Designing a minibinder against the tyrosine recombinase XerC

The starting design is a helical minibinder of 83 residues with no reliably predicted way of sitting on its target, the tyrosine recombinase XerC from the Terrabacteria group. All structures and binding effects described here come from computation, and none is an experimental finding.

The target sequence, which may be a single domain of the protein: MNGIEYPEEKIVSMERKSIDNIDIAKIKREIEKMNRKLNGDWKKGGKMRVAVIYSLIYSGLRVSELVNLNRDDLDVRERTGTIQVRGKGNKERTVPAPKELRRKLMEYLSERTDDNPALFVSNRGQRISVRNVQDILSRLNDRCGFKKGTVHPHVLRHSFLY

The starting binder: MAEELAEQAEEALRAGDYDRAARLANEGFPIAKDPDSPERNRVAIRLGALALKLEDILLERGVSEEAIRELMPGFAPFWEDDQ

Co-folded model of the target and the binder:
Amino acid sequence: MNGIEYPEEKIVSMERKSIDNIDIAKIKREIEKMNRKLNGDWKKGGKMRVAVIYSLIYSGLRVSELVNLNRDDLDVRERTGTIQVRGKGNKERTVPAPKELRRKLMEYLSERTDDNPALFVSNRGQRISVRNVQDILSRLNDRCGFKKGTVHPHVLRHSFLY
Amino acid sequence: MAEELAEQAEEALRAGDYDRAARLANEGFPIAKDPDSPERNRVAIRLGALALKLEDILLERGVSEEAIRELMPGFAPFWEDDQ
């Protein structure tokens, strides 16, 4: 069975269906569950990791854009909430911050006592890196029991567009 | 000032005085969200986060969504879908 090529269309179709039908609700449940202790308390940095995943799901950001966000890029003084995103070539765009995303970002930011301008900081207080985000996604993918590479920033971004 | 209201609301929440926390947050949030206000965006974030935490507490205690919205009508943008 393994190692023998059968209709490539069927194999590609099965993998494409898995990507197209990613269970976002499962992803949200698992990222929250893996960041809580058994007694329900948050693990250190847990709200940050949840907010990162929700940002990828709901704002369609590239990981490079997300790690470069500053606290002042999020504006809840607008009626609907917005994020100012700086892309490649100093191009800027404003994306909405939907209700579910605003909730997770505010819960996370309410715990911040430091003056670091970065929106997302690691447990050591430094701006998170692309590698930090990739590690979060890898662990999330393992927890969800998905095939490797299923929970990837590109795939989450595609799910947002639907 | 909205910052003083946020501090008082947070104190009330820690004390378990949820009705007082809701009233203080509801008073402060529109002031903090006003783009013409000198209040910092961080104050609006504090009050929004408090209101969301309070919503969770009240829901777990059996308070209806309708009653919660009536306690904190200034937070309607957090409970309504984006248009």

Mutations are always in the binder. Each mutant is built on the baseline, the best design so far, and compared with it. Its mutations carry forward only if it becomes the new baseline.

What happens with D to L at position 56 and W to Q at position 79?

Result: Predicted affinity falls, and the starting design remains the baseline. Helix 3 loses a negative charge and a loop loses a large aromatic ring. Neither design has a dependable placement on the target, so contacts cannot explain the difference.

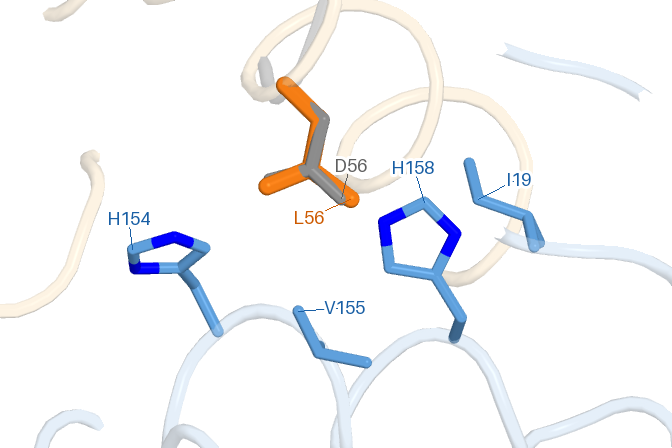
D to L at position 56 near target I19, H154, V155 and H158, with the old binder laid onto the new pose, the old side chain gray, the new one orange and target residues blue. Here and below, any dashes link polar atoms that lie close in one sampled model; a bond that most other predictions lack is treated as absent in the text.

What about L to Y at position 52 with K to R at position 53?

Result: This mutant is expected to be a stronger binder and becomes the baseline. The binder now has a defined placement, in which Y52 on helix 3 rests against target R103 and M106, while R53 makes no lasting contact. An aromatic ring suits both methionine and the flat end of arginine, so the tyrosine is a plausible contributor, although it is not tested alone.

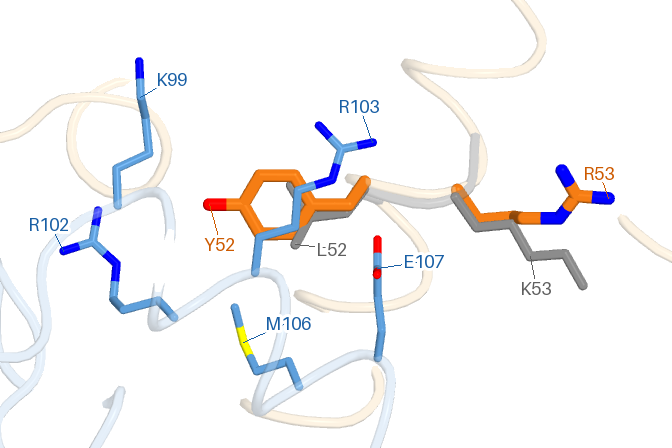
L to Y at position 52 and K to R at position 53, with target K99, R102, R103, M106 and E107.

How does the design respond to K to Q at position 33 and A to M at position 49?

Result: It scores far below the baseline. Beforehand, binder K33 lies along target R77 and binder A49 meets target M106; afterward, the binder's placement is uncertain. Methionine may be too large for the space alanine fills, but the loss of lysine could also matter.

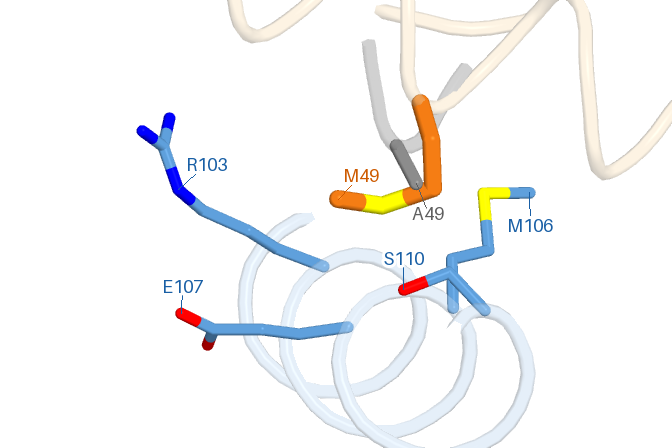
A to M at position 49, with target R103, M106, E107 and S110.

What follows from A to G at position 44 and E to W at position 55?

Result: The pair is predicted to destabilize the complex greatly. In the baseline, A44 only grazes target V76, while E55 forms a salt bridge with target R103. The mutant has no clear binding arrangement, perhaps because tryptophan cannot replace that charge pair and glycine tends to loosen a helix.

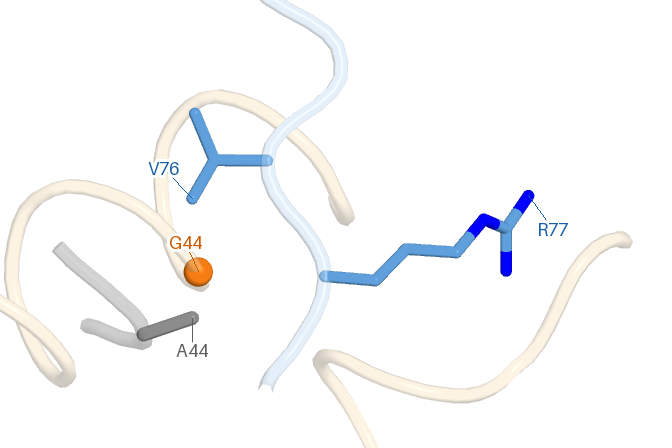
A to G at position 44, with target V76 and R77.

What do K to Y at position 33 and N to D at position 41 do?

Result: A weaker binder is expected. Baseline K33 and N41 both lean on target R77, and N41 hydrogen bonds to the backbone of target L74 and V76. Aspartate lacks asparagine's hydrogen bond donor, which may help explain why the mutant cannot be placed reliably.

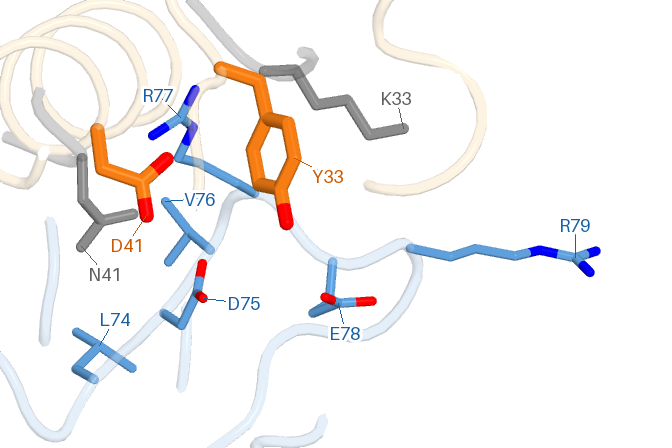
N to D at position 41 and K to Y at position 33, laid onto the earlier pose near target L74, V76 and R77.

How do F to I at position 29 and F to Y at position 78 fare?

Result: Predicted affinity rises, and both mutations are kept. Position 29 has no steady contact before or after. Binder F78 touches target M106 and makes a backbone hydrogen bond to target R102; Y78 stays against M106 and hydrogen bonds to the backbone of target V76. The added hydroxyl probably gives the ring a polar anchor, though position 29 may contribute indirectly.

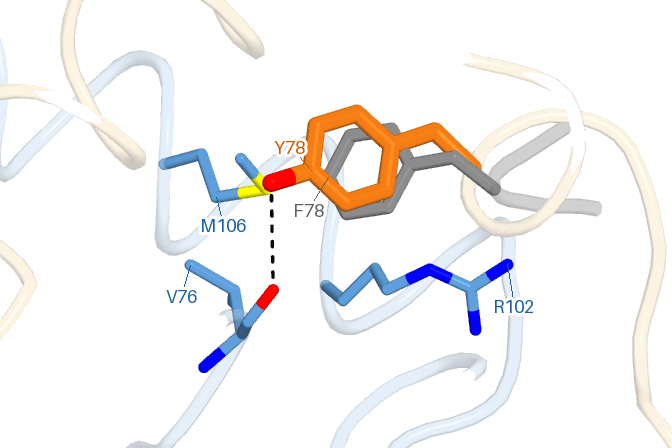
F to Y at position 78, with target V76, R102 and M106.

What is the effect of R to G at position 40 alone?

Result: The mutant scores above the baseline and replaces it. Neither residue at this helix 3 position holds a contact with the target, so contacts do not explain the gain. One possibility is that shedding a positive charge eases the approach to an arginine-rich surface.

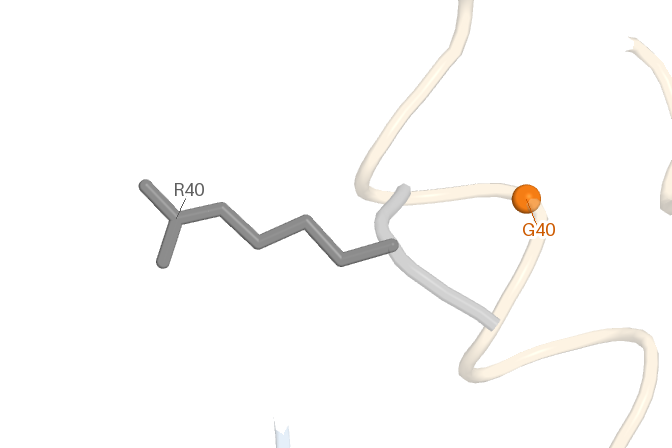
R to G at position 40, with the old binder laid onto the new pose and no target residue close enough to draw.

What if K to Y at position 33 is paired with Y to H at position 78?

Result: Predicted affinity falls sharply. The baseline has K33 against target R77 and Y78 spanning target V76 and M106, whereas the mutant finds no convincing placement. Histidine may be too short to do both of tyrosine's jobs, but Y33 has now appeared in two losing mutants and may share the blame.

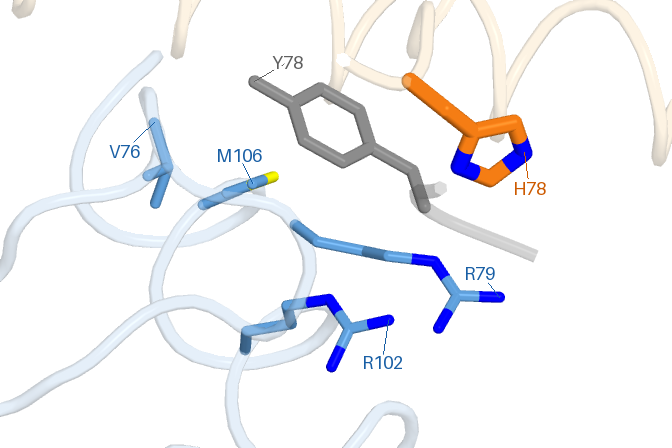
Y to H at position 78, laid onto the earlier pose near target V76, R79, R102 and M106.

What comes of R to I at position 42 and R to Y at position 46?

Result: The mutant is expected to be a much weaker binder. Baseline R42 forms a salt bridge with target D72, and R46 brushes target S110. Isoleucine cannot keep that bridge, one possible reason the modelled complex becomes uncertain.

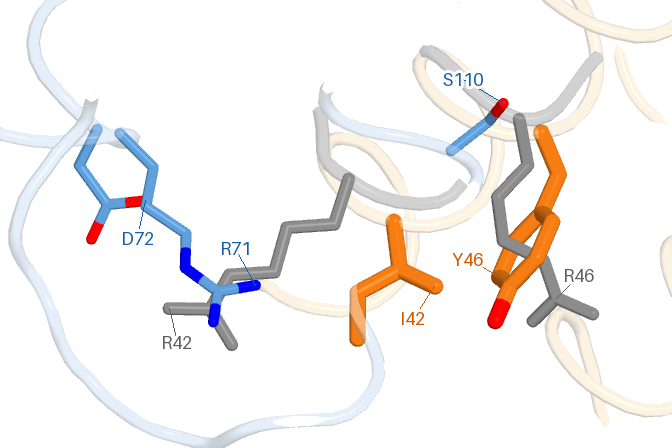
R to Y at position 46 and R to I at position 42, laid onto the earlier pose near target R71, D72 and S110.

How do the loops take P to W at position 35 and W to Y at position 79?

Result: These mutations are predicted to destabilize the complex severely. Binder P35 and W79 make backbone hydrogen bonds to target R77 and K99 respectively, and the mutant has no trustworthy pose. Backbone bonds depend on loop shape, which either replacement might disturb.

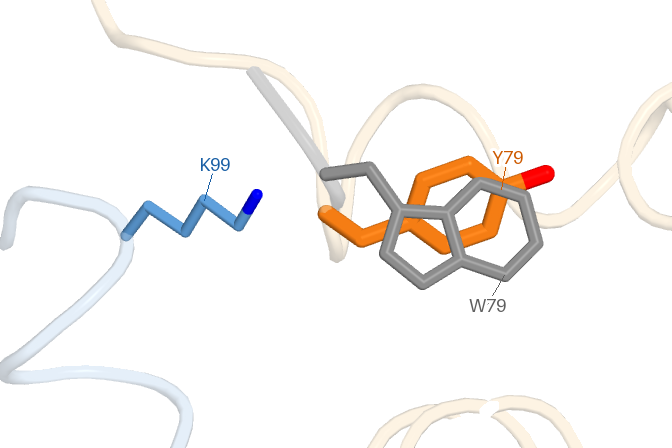
W to Y at position 79, with target K99.

What happens with R to K at position 53 and L to Y at position 58?

Result: Predicted affinity rises, giving a new baseline with the original lysine back at position 53. Neither position engages the target steadily, before or after. Elsewhere, a backbone hydrogen bond to target R102 passes from binder P77 to Y78, a shift that does not clearly account for the gain.

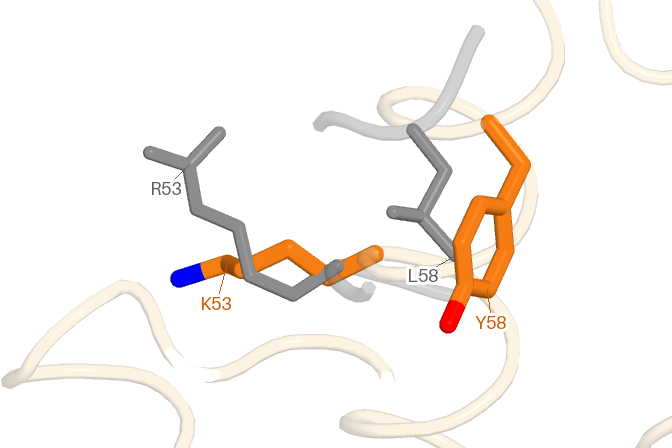
R to K at position 53 and L to Y at position 58, with no target residue close enough to draw.

What about R to L at position 42 together with A to L at position 44?

Result: This pair scores far below the baseline. Binder R42 now sits near the like charge of target R71, yet replacing it in this mutant leaves no reliable placement. Binder A44 lightly touches target V76 and R77, so leucine may crowd that spot, or R42 may be more useful than it looks.

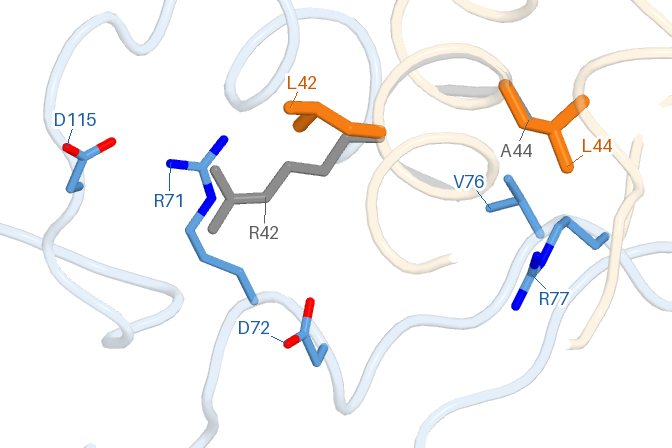
R to L at position 42 and A to L at position 44, laid onto the earlier pose near target R71, D72, V76, R77 and D115.

What do K to D at position 33 and P to A at position 77 bring?

Result: A much weaker binder is expected. Binder K33 packs against target R77, which the shorter D33 hardly reaches despite its opposite charge. Binder P77 rests on target R79, while A77 only skims target E78 and K99. Binder D34 gains a backbone hydrogen bond to target R77 and binder R42 leaves target R71, but Y78 loses both its hydrogen bond and its packing with target V76, suggesting that the loop slips.

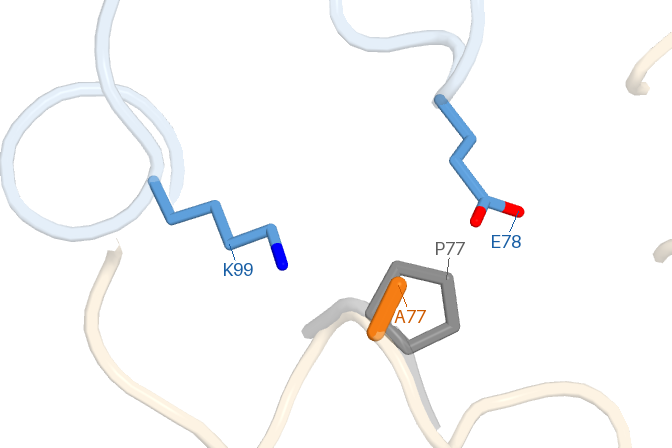
P to A at position 77 near target E78 and K99, with the old binder laid onto the new pose.

How do A to R at position 44 and D to E at position 81 compare with the baseline?

Result: Predicted affinity falls steeply. R44 meets target R77 more fully than alanine does, but binder K33 loses its contact there. Binder D81 touches target P98, hydrogen bonds to the backbone of target K99 and forms a salt bridge with target R102; E81 merely rests on K99. The same charge on a longer side chain seems to fit poorly, though either mutation could drive the loss.

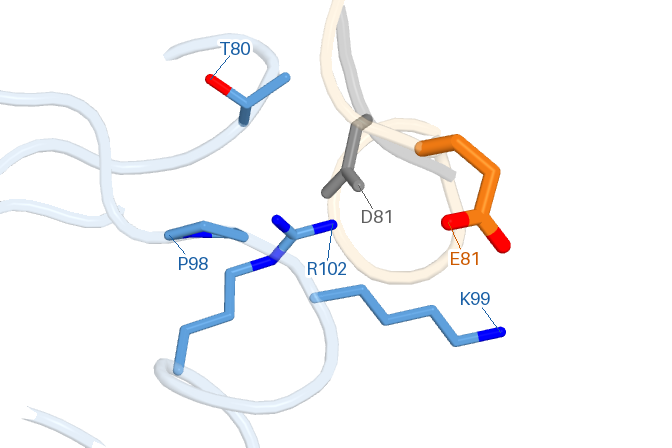
D to E at position 81, with target T80, P98, K99 and R102.

What follows from E to L at position 3 and N to H at position 41?

Result: The pair is predicted to stabilize the complex and joins the baseline. Position 3 has no steady target contact in either form. N41 bonds to the backbone of target L74 and V76, whereas H41 bonds to that of R71 and L74 and lays its ring against target R71, D72 and V76. Binder D34 gains a backbone hydrogen bond to target R77, R42 a salt bridge with target D115, and I45 contact with target S110, while Y78 stops packing against V76. Histidine may seat helix 3 better, although its effect is not isolated.

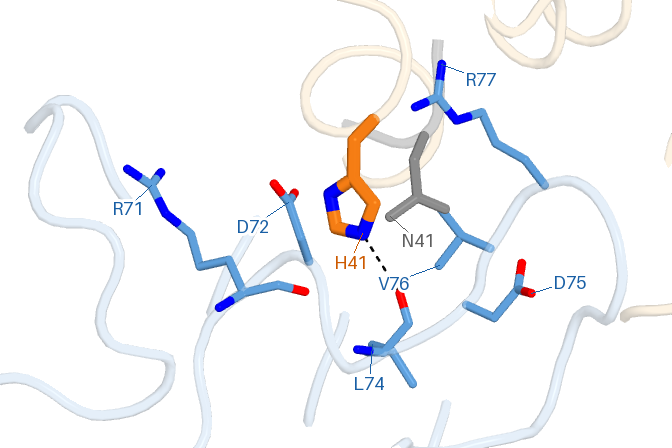
N to H at position 41, with target R71, D72, L74, V76 and R77.

What is the effect of A to L at position 49 with D to N at position 81?

Result: The mutant scores far below the baseline, and its position on the target becomes unclear. Neutral asparagine cannot keep the salt bridge from binder D81 to target R102, and leucine may overfill the space where A49 meets target M106.

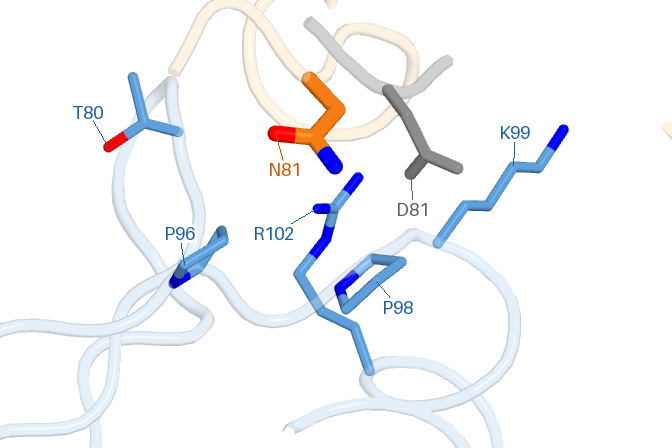
D to N at position 81, with target T80, P96, P98, K99 and R102.

How does the design respond to K to T at position 33 and H to G at position 41?

Result: Predicted affinity falls a long way. T33, like lysine, lies against target R77, and binder S37 gains a backbone hydrogen bond to it. G41, however, only grazes R77 and keeps none of histidine's hydrogen bonds or packing, which makes it the likelier cause.

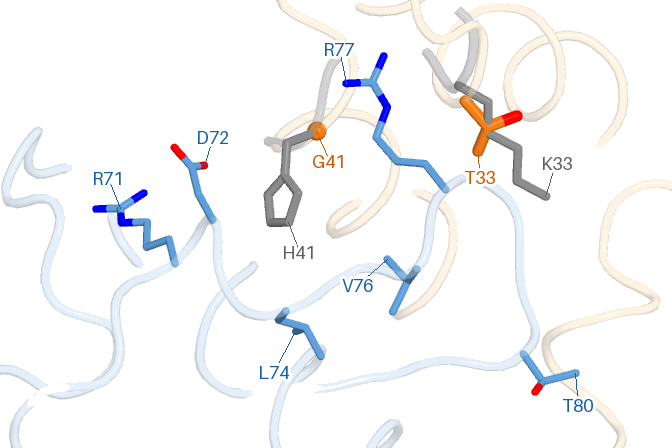
H to G at position 41 and K to T at position 33, with target R71, D72, L74, V76 and R77.

The best design is the baseline that gains L3 and H41, and it is expected to be a far stronger binder than the start, with a confidently modelled interface. It also carries I29, G40, Y52, Y58 and Y78.

Its sequence: MALELAEQAEEALRAGDYDRAARLANEGIPIAKDPDSPEGHRVAIRLGALAYKLEDIYLERGVSEEAIRELMPGFAPYWEDDQ

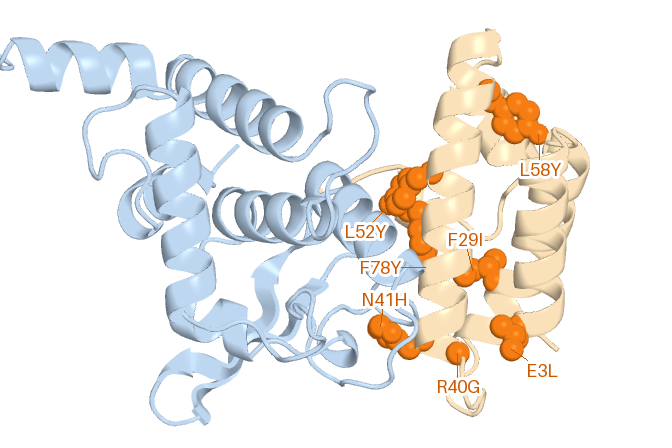
The whole final complex, with the target pale blue, the binder pale orange and side chains that differ from the start as orange spheres.

The predictions favor a binder that covers target V76 and M106 and meets the nearby positive residues with acids. On helix 3, that means a hydrogen-bonding ring at position 41, small alanines at 44 and 49, a hydrophobic isoleucine at 45, and tyrosine at 52 lying across target K99, R102, R103 and M106. Binder E55 pairs with target K99 and R103, and D56 with R103.

In the binder's terminal loop, they favor proline at 77, tyrosine at 78 to reach the target backbone, and a short acid at 81 for target R102. Binder residues 32 to 34 hold target R77 through backbone bonds and lysine packing. Glycine is preferred to arginine at 40, despite making no steady contact.

The changes to avoid are inferred from paired mutations, so each is tentative: bulk at 44 or 49, glycine or aspartate at 41, loss of K33 or R42, removal of the charge at 55 or 81, a longer acid at 81, and substitutions that may reshape the loops whose backbones bond to the target.